# Side-chain swaps in a minibinder against a Halomonadaceae PAS domain-containing protein

The target was a PAS domain-containing protein from Halomonadaceae.

Target sequence: MQNRTELRISLDDGAIDIPYKAGESDHGRIYPYQSLVAAPELISRIPEVEEFPELRRALLDINRPNASFETARVLTWRDSEQGYITCCAIGFHFRNRALFAQQGQCMLLAGRMLNEMLFHPLMATQITAPMLEIQRANLIAESCSGWIMDLYLAGHSEESQSAADDELEQRVAWFAAFLHREG

Starting binder sequence: SSDEFVDLIKDSFHDPDDDDNPTITVISAGDDSAVFSLELDGKTLYFVAYLEGDELVVVPDYLLQN

This is the structural model for those sequences.
Amino acid sequence: MQNRTELRISLDDGAIDIPYKAGESDHGRIYPYQSLVAAPELISRIPEVEEFPELRRALLDINRPNASFETARVLTWRDSEQGYITCCAIGFHFRNRALFAQQGQCMLLAGRMLNEMLFHPLMATQITAPMLEIQRANLIAESCSGWIMDLYLAGHSEESQSAADDELEQRVAWFAAFLHREG
Amino acid sequence: SSDEFVDLIKDSFHDPDDDDNPTITVISAGDDSAVFSLELDGKTLYFVAYLEGDELVVVPDYLLQN
Repeated sequence: MQNRTELRISLDDGAIDIPYKAGESDHGRIYPYQSLVAAPELISRIPEVEEFPELRRALLDINRPNASFETARVLTWRDSEQGYITCCAIGFHFRNRALFAQQGQCMLLAGRMLNEMLFHPLMATQITAPMLEIQRANLIAESCSGWIMDLYLAGHSEESQSAADDELEQRVAWFAAFLHREG
Repeated sequence: SSDEFVDLIKDSFHDPDDDDNPTITVISAGDDSAVFSLELDGKTLYFVAYLEGDELVVVPDYLLQN
């Protein structure tokens, strides 16, 4: 039985504040986030992109002028439960505030994305299936409520760390291309 | 109960302050799993849902997708 890509929706009433502030969470450190839409040069201050060129490229593309989405969170980490595993979380949301406010629009996007992943040889896997989480969010500077989508991607290899890293990068590139087609 | 789970699914996607809520139709349900459709903007998608802890896990039901 193969693992499958999942969408997860939190059932509590909590909301994530954007921009993220530095702090701690159940899963480690929460890094401060700075918008790349307003200041793309700040990409050089995201340590995660130093190691992953496709992540750098993806962030620049997602946050480009006149795009439909922007990122609000980027994390990478490594895990070793079964071989080599390299993980990434990318939090993103609609720029259009009417769409940002609609969970249903997030569900439409998620449904399309997950359907493409199910039939894509790169994205289908038994061990490191992608996961998308939809959570309430607040744009603090604008006093606007809406929804953030957190996409969790991973690469896995029994052979080497570099092969796991390469699979993650290929998956990140796929995701950036998907969002580019969406707008 | 299955009625409670149906209500949970319908409530999960409803914001009473939003005029653009999707239409949720539960096609089948057990006590902790369901198949439902979501319709918004003339588009319909089908999902399978079940609970894991404090999260609703939703998987596209690609056999029902158009």

All structures and outcomes here were predicted by a structural model and, though plausible, have not been verified by measurement.

## The binder's third strand and the loop at position 60

The first variant, Glu52→Lys, ranked about level with the starting binder, which remained the working design, the basis for further swaps. Glu52, on the binder's third strand, had formed a salt bridge with target Arg8. Lysine paired with target Glu6 instead, though it lay near the like charge of Arg8. One ion pair apparently substituted for another.

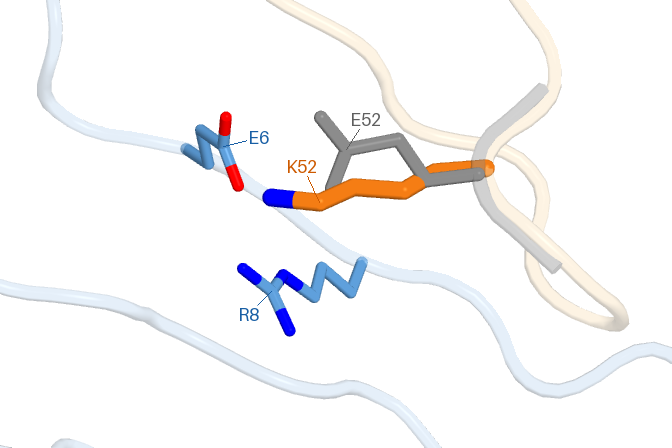
Glu52→Lys beside target Glu6 and Arg8, with the old side chain gray, the new one orange and target residues blue. Dashes in these pictures mark polar contacts in a single prediction; the text counts only contacts that most of the models share.

Pro60→Glu was predicted to bind more weakly. Both residues touched target Leu114 from the loop after the binder's fourth strand, but binder Leu45 and Val59 lost their packing on target Gly111 and Arg4. A flexible, charged side chain probably suited this greasy spot less than proline's rigid ring.

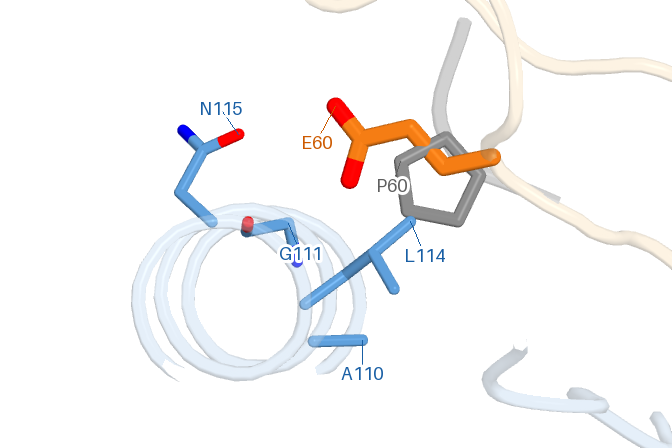
Pro60→Glu near target Gly111, Leu114 and Asn115.

## The binder's helix and sheet

Leu8→Asp ranked lower. From the binder's helix, leucine had rested against target Leu11, whereas aspartate made no lasting contact. A short, charged group was likely a poor partner for that hydrocarbon side chain.

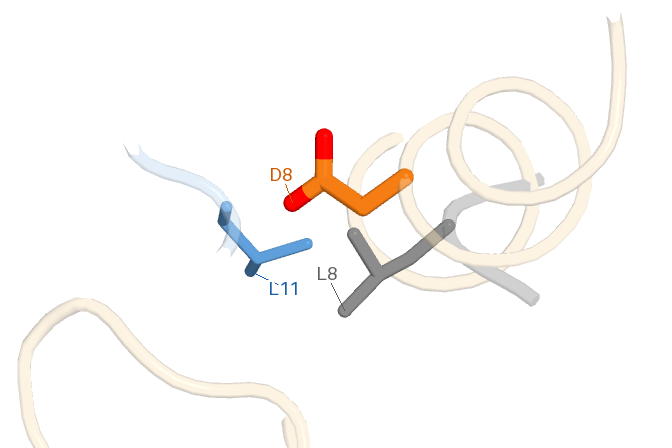
Leu8→Asp beside target Leu11.

Leu40→Ala left the ranking essentially unchanged and was not kept. Alanine gave up the second strand's contacts with target Gly104, Gln105 and Leu108. The binder shifted, however, bringing its Asp15 to target Gln105 and its Pro22 to target Leu108, which may have compensated.

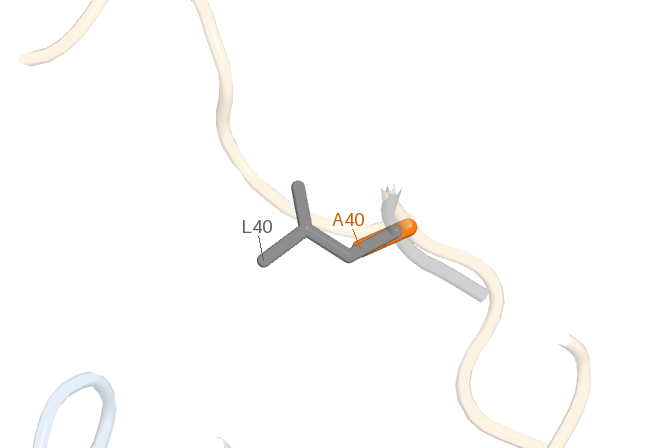
Leu40→Ala, with the old binder laid onto the new pose.

Together, Glu55→Lys and Gln65→Glu weakened predicted binding. On the fourth strand, Glu55 had packed against target Arg8 and formed a salt bridge with it; lysine only grazed it, despite the opposite charge of target Glu133 nearby. Position 65 lost a faint contact with target Asn115. The broken salt bridge was the likelier cause, although neither swap was tested alone.

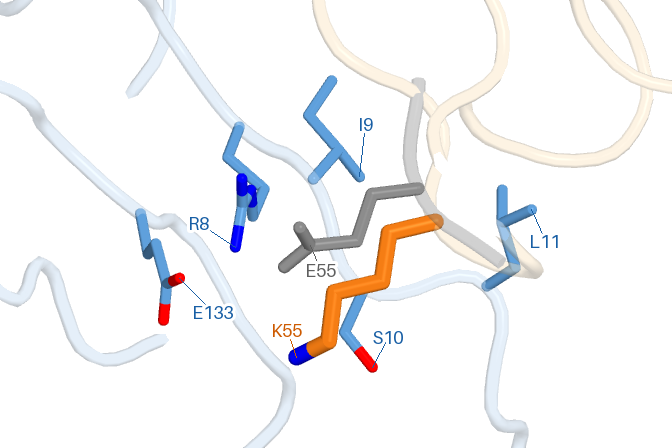
Glu55→Lys near target Arg8, Ile9 and Glu133.

The variant with Phe47→Tyr and Glu52→Tyr ranked lower. Phe47 had lain against Met107 and Gly111 of the target's helix, and Glu52 had paired with target Arg8. The model could not place this variant reliably, so its contacts offered no explanation.

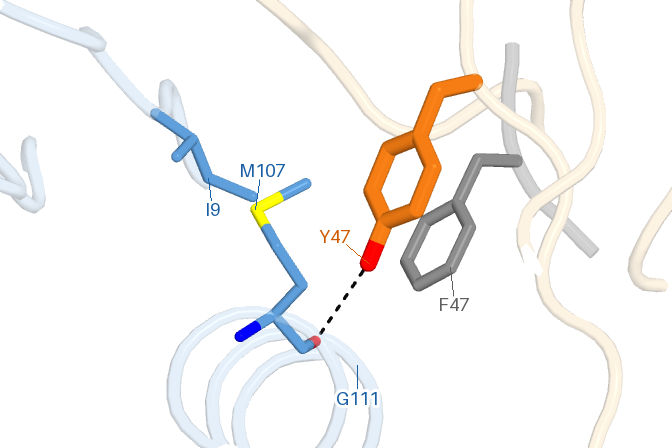
Phe47→Tyr near target Ile9, Met107 and Gly111.

Ser12→Gln was predicted to bind more tightly and became the working design. Serine, in the binder's helix, had made a backbone hydrogen bond to target Gln103. Glutamine packed against both target Gln103 and Ile9, so its extra length seemed to span the gap between the target's helix and strand.

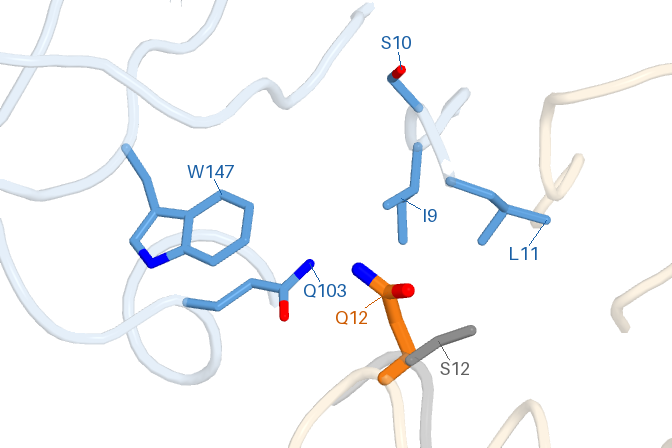
Ser12→Gln with target Ile9, Leu11 and Gln103.

Combining Leu8→Phe with Gln12→Asn lowered the ranking. Phenylalanine still touched target Leu11. Asparagine hydrogen-bonded to target Gln103 but lost glutamine's packing there and on target Ile9. That fitted a need for reach at position 12, though the bulkier residue at position 8 could also have contributed.

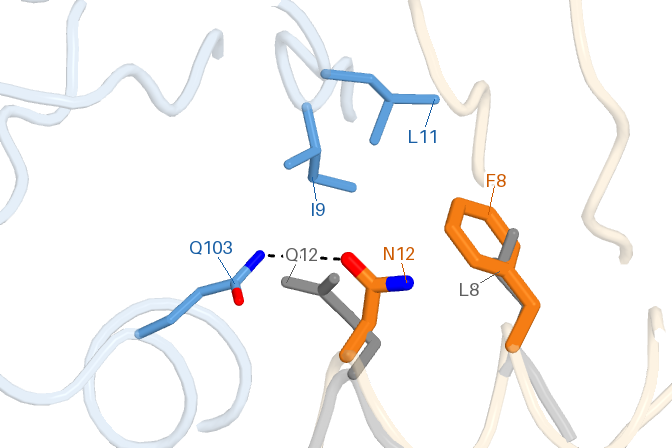
Leu8→Phe and Gln12→Asn near target Ile9, Leu11 and Gln103, with the old binder laid onto the new pose.

## The paired strands and surrounding loops

Weaker binding was predicted for Glu52→Asp with Leu56→Gln. Aspartate preserved the salt bridge to target Arg8. Leu56 had joined the binder's fourth strand to target Ile9 by backbone hydrogen bonding, while packing against target Ile9 and Leu11. Glutamine lost all of this and the binder shifted, suggesting that the strand pairing relied on a nonpolar side chain here.

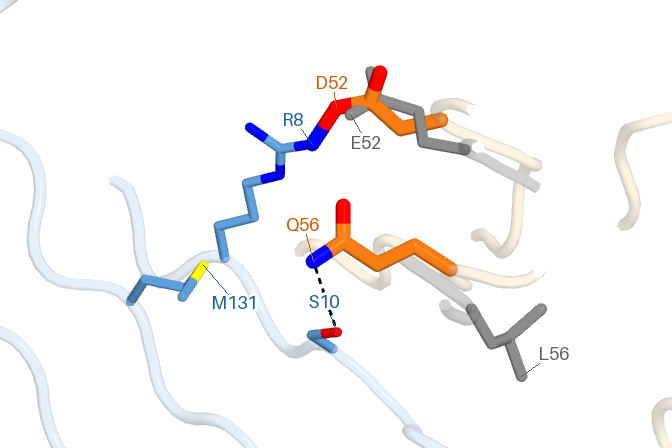
Leu56→Gln and Glu52→Asp near target Arg8, Ser10 and Met131, with the old binder laid onto the new pose.

Asp18→Ser with Pro60→Asn ranked below the working design. Loop residue 18 lost only a slight contact with target Gln102. Asn60 traded proline's packing on target Leu114 for a backbone hydrogen bond with target Thr5, and the binder moved. As with glutamate, a polar residue seemed a poor substitute for this proline, although the second swap blurred the comparison.

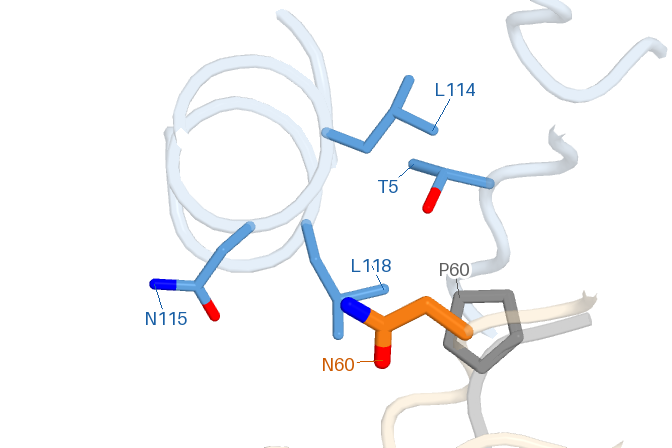
Pro60→Asn near target Thr5, Leu114 and Leu118, with the old binder laid onto the new pose.

Asp15→Ala with Tyr62→Pro ranked higher, and both loop swaps were carried forward. Asp15 had had no stable partner, and alanine merely brushed target Gln102. Tyr62 had touched target Leu118 and Phe119; proline kept only Leu118. The binder resettled, its Gln12 reaching target Met107 while its Phe13 left target Ile9 and Gln103. These exchanges did not clearly explain the gain, which might have come from a stiffer loop or the removed charge.

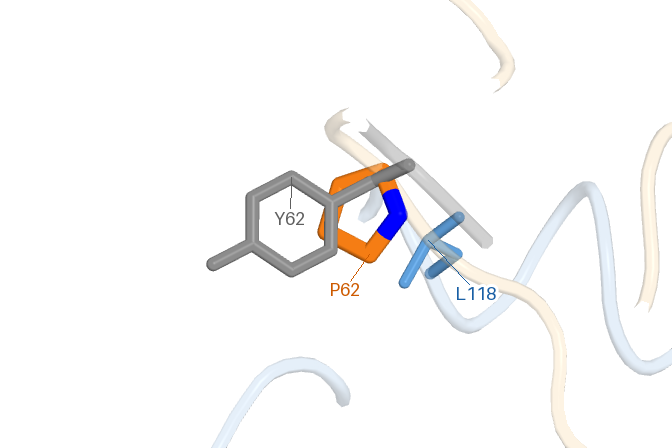
Tyr62→Pro beside target Leu118, with the old binder laid onto the new pose.

Tyr50→Phe made no appreciable difference to predicted binding and was set aside. Removing the hydroxyl cost this third-strand residue its hydrogen bond to target Arg4, but the ring still lay against that arginine. The bond was apparently dispensable.

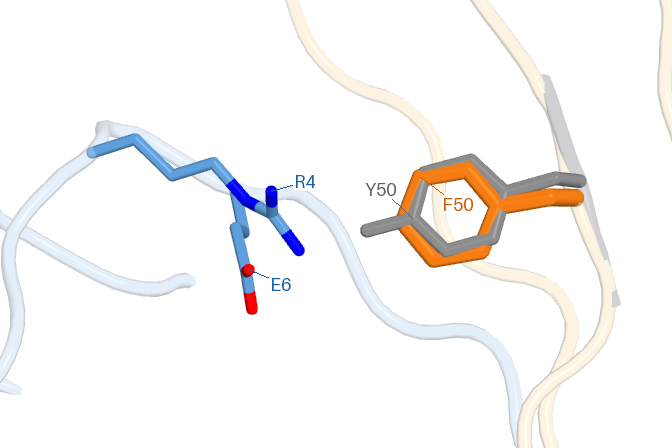
Tyr50→Phe beside target Arg4 and Glu6.

## Contacts across the target's helix and strand

With Leu45→Gln and Val58→Ile, the binder was predicted to bind more tightly, and this became the working design. On the third strand, Leu45 had by then been touching target Asn115; glutamine lay against target Leu108 and Gly111 instead. Ile58 kept valine's backbone hydrogen bonding and packing with target Leu7, while binder Phe13 regained target Ile9 and Gln103. Isoleucine's extra carbon may have improved the fit, but neither swap could be credited alone.

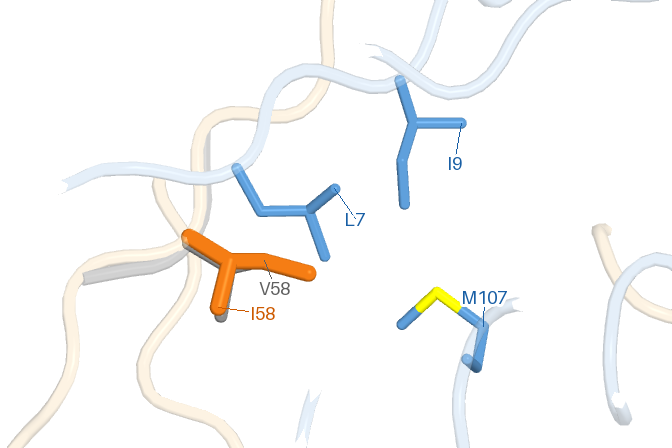
Val58→Ile among target Leu7, Ile9 and Met107.

Lys43→Tyr ranked far lower. This third-strand lysine had packed against target Leu108, presumably through its hydrocarbon stem, while tyrosine found no steady contact. Binder Gln12 and Phe13 also lost their packing on target Gln103, so the rigid ring may have disturbed the fit well beyond its own site.

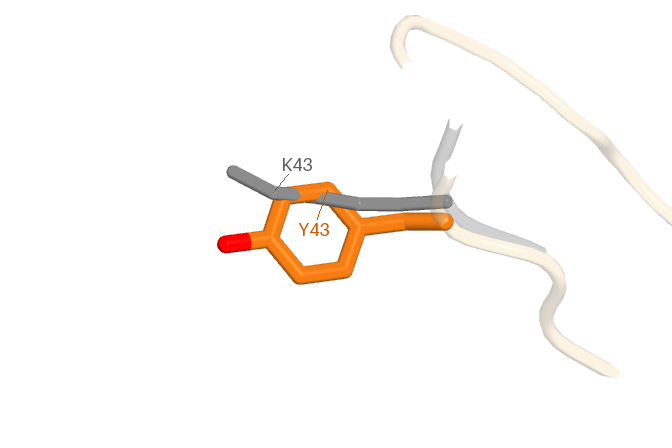
Lys43→Tyr, with the old binder laid onto the new pose.

Predicted binding weakened with Glu55→Gln and Val59→Thr, both on the fourth strand. Gln55 still packed against target Arg8, but a hydrogen bond replaced the salt bridge. Thr59 exchanged packing on target Arg4 for a hydrogen bond to the backbone of target Thr5. Taken with the lysine variant, this suggested that negative charge mattered at position 55, though both tests included a second swap.

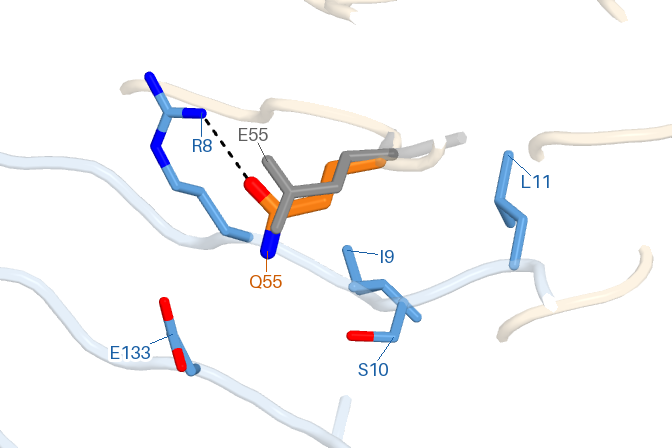
Glu55→Gln near target Arg8, Ile9 and Glu133.

Leu56→Phe with Ile58→Val was predicted to bind much more weakly. Phenylalanine only skimmed target Ile9 and Leu11, and Val58 packed on target Ile9 rather than Leu7. Both positions lost their backbone hydrogen bonds to the target's strand. Because valine had supported that pairing in earlier designs, the bulky ring was the likelier cause.

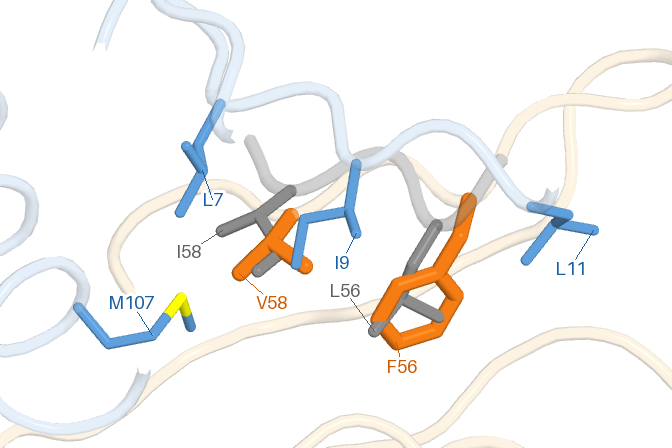
Leu56→Phe and Ile58→Val among target Leu7, Ile9, Leu11 and Met107.

The ranking fell sharply for Glu52→Tyr with Leu56→Ala. Glu52 had by then been paired with target Arg4, and Leu56 with target Ile9; neither replacement held a lasting contact. The binder shifted, and its Ile58 took over the backbone bonding to Ile9. Alanine was perhaps too small to hold the strands in register, though the lost salt bridge may also have counted.

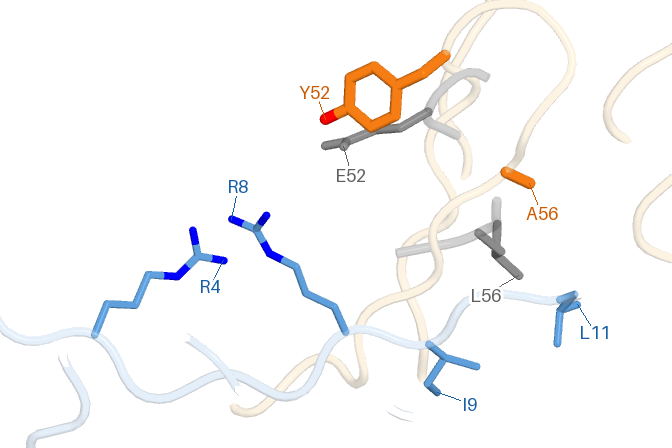
Leu56→Ala and Glu52→Tyr near target Arg4, Arg8, Ile9 and Leu11, with the old binder laid onto the new pose.

## The interface as a whole

The best design carried Ser12→Gln, Asp15→Ala, Leu45→Gln, Val58→Ile and Tyr62→Pro. It ranked far above the starting binder, and its interface was predicted with confidence.

Final binder sequence: SSDEFVDLIKDQFHAPDDDDNPTITVISAGDDSAVFSLELDGKTQYFVAYLEGDELVIVPDPLLQN

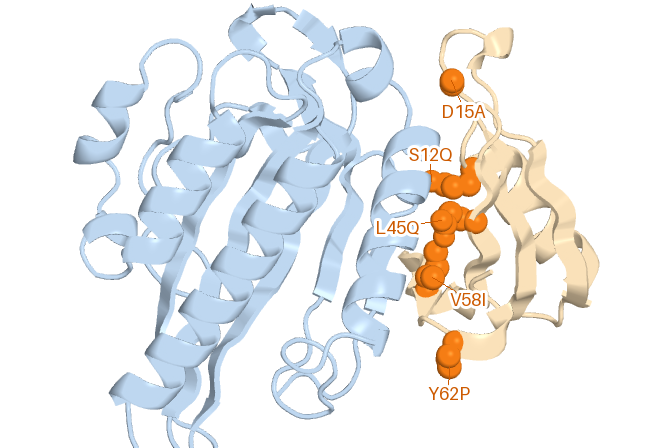
The final complex, with the target pale blue, the binder pale orange and the side chains that differ from the start as orange spheres.

The predictions favored a binder that paired its fourth strand with the target's, through Leu56 against target Ile9 and Ile58 against target Leu7. Variants with a polar, aromatic or tiny residue at position 56 all ranked lower, though each carried another swap. Beside this pairing, the model preferred an acidic Glu55 facing target Arg8, a nonpolar Leu8 against target Leu11 and a long Gln12 reaching target Gln103.

Along the target's helix, the favored design placed Phe13 and Phe47 on target Met107, Lys43 and Gln45 on target Leu108, and Pro60 and Pro62 on the nonpolar patch of target Leu114, Leu118 and Phe119. Binder positions 40, 50 and 52 each tolerated a swap. The predictions argued against aspartate at binder position 8, tyrosine at 43, loss of the negative charge at 55, polar residues at 60 and changes that disrupted the strand pairing.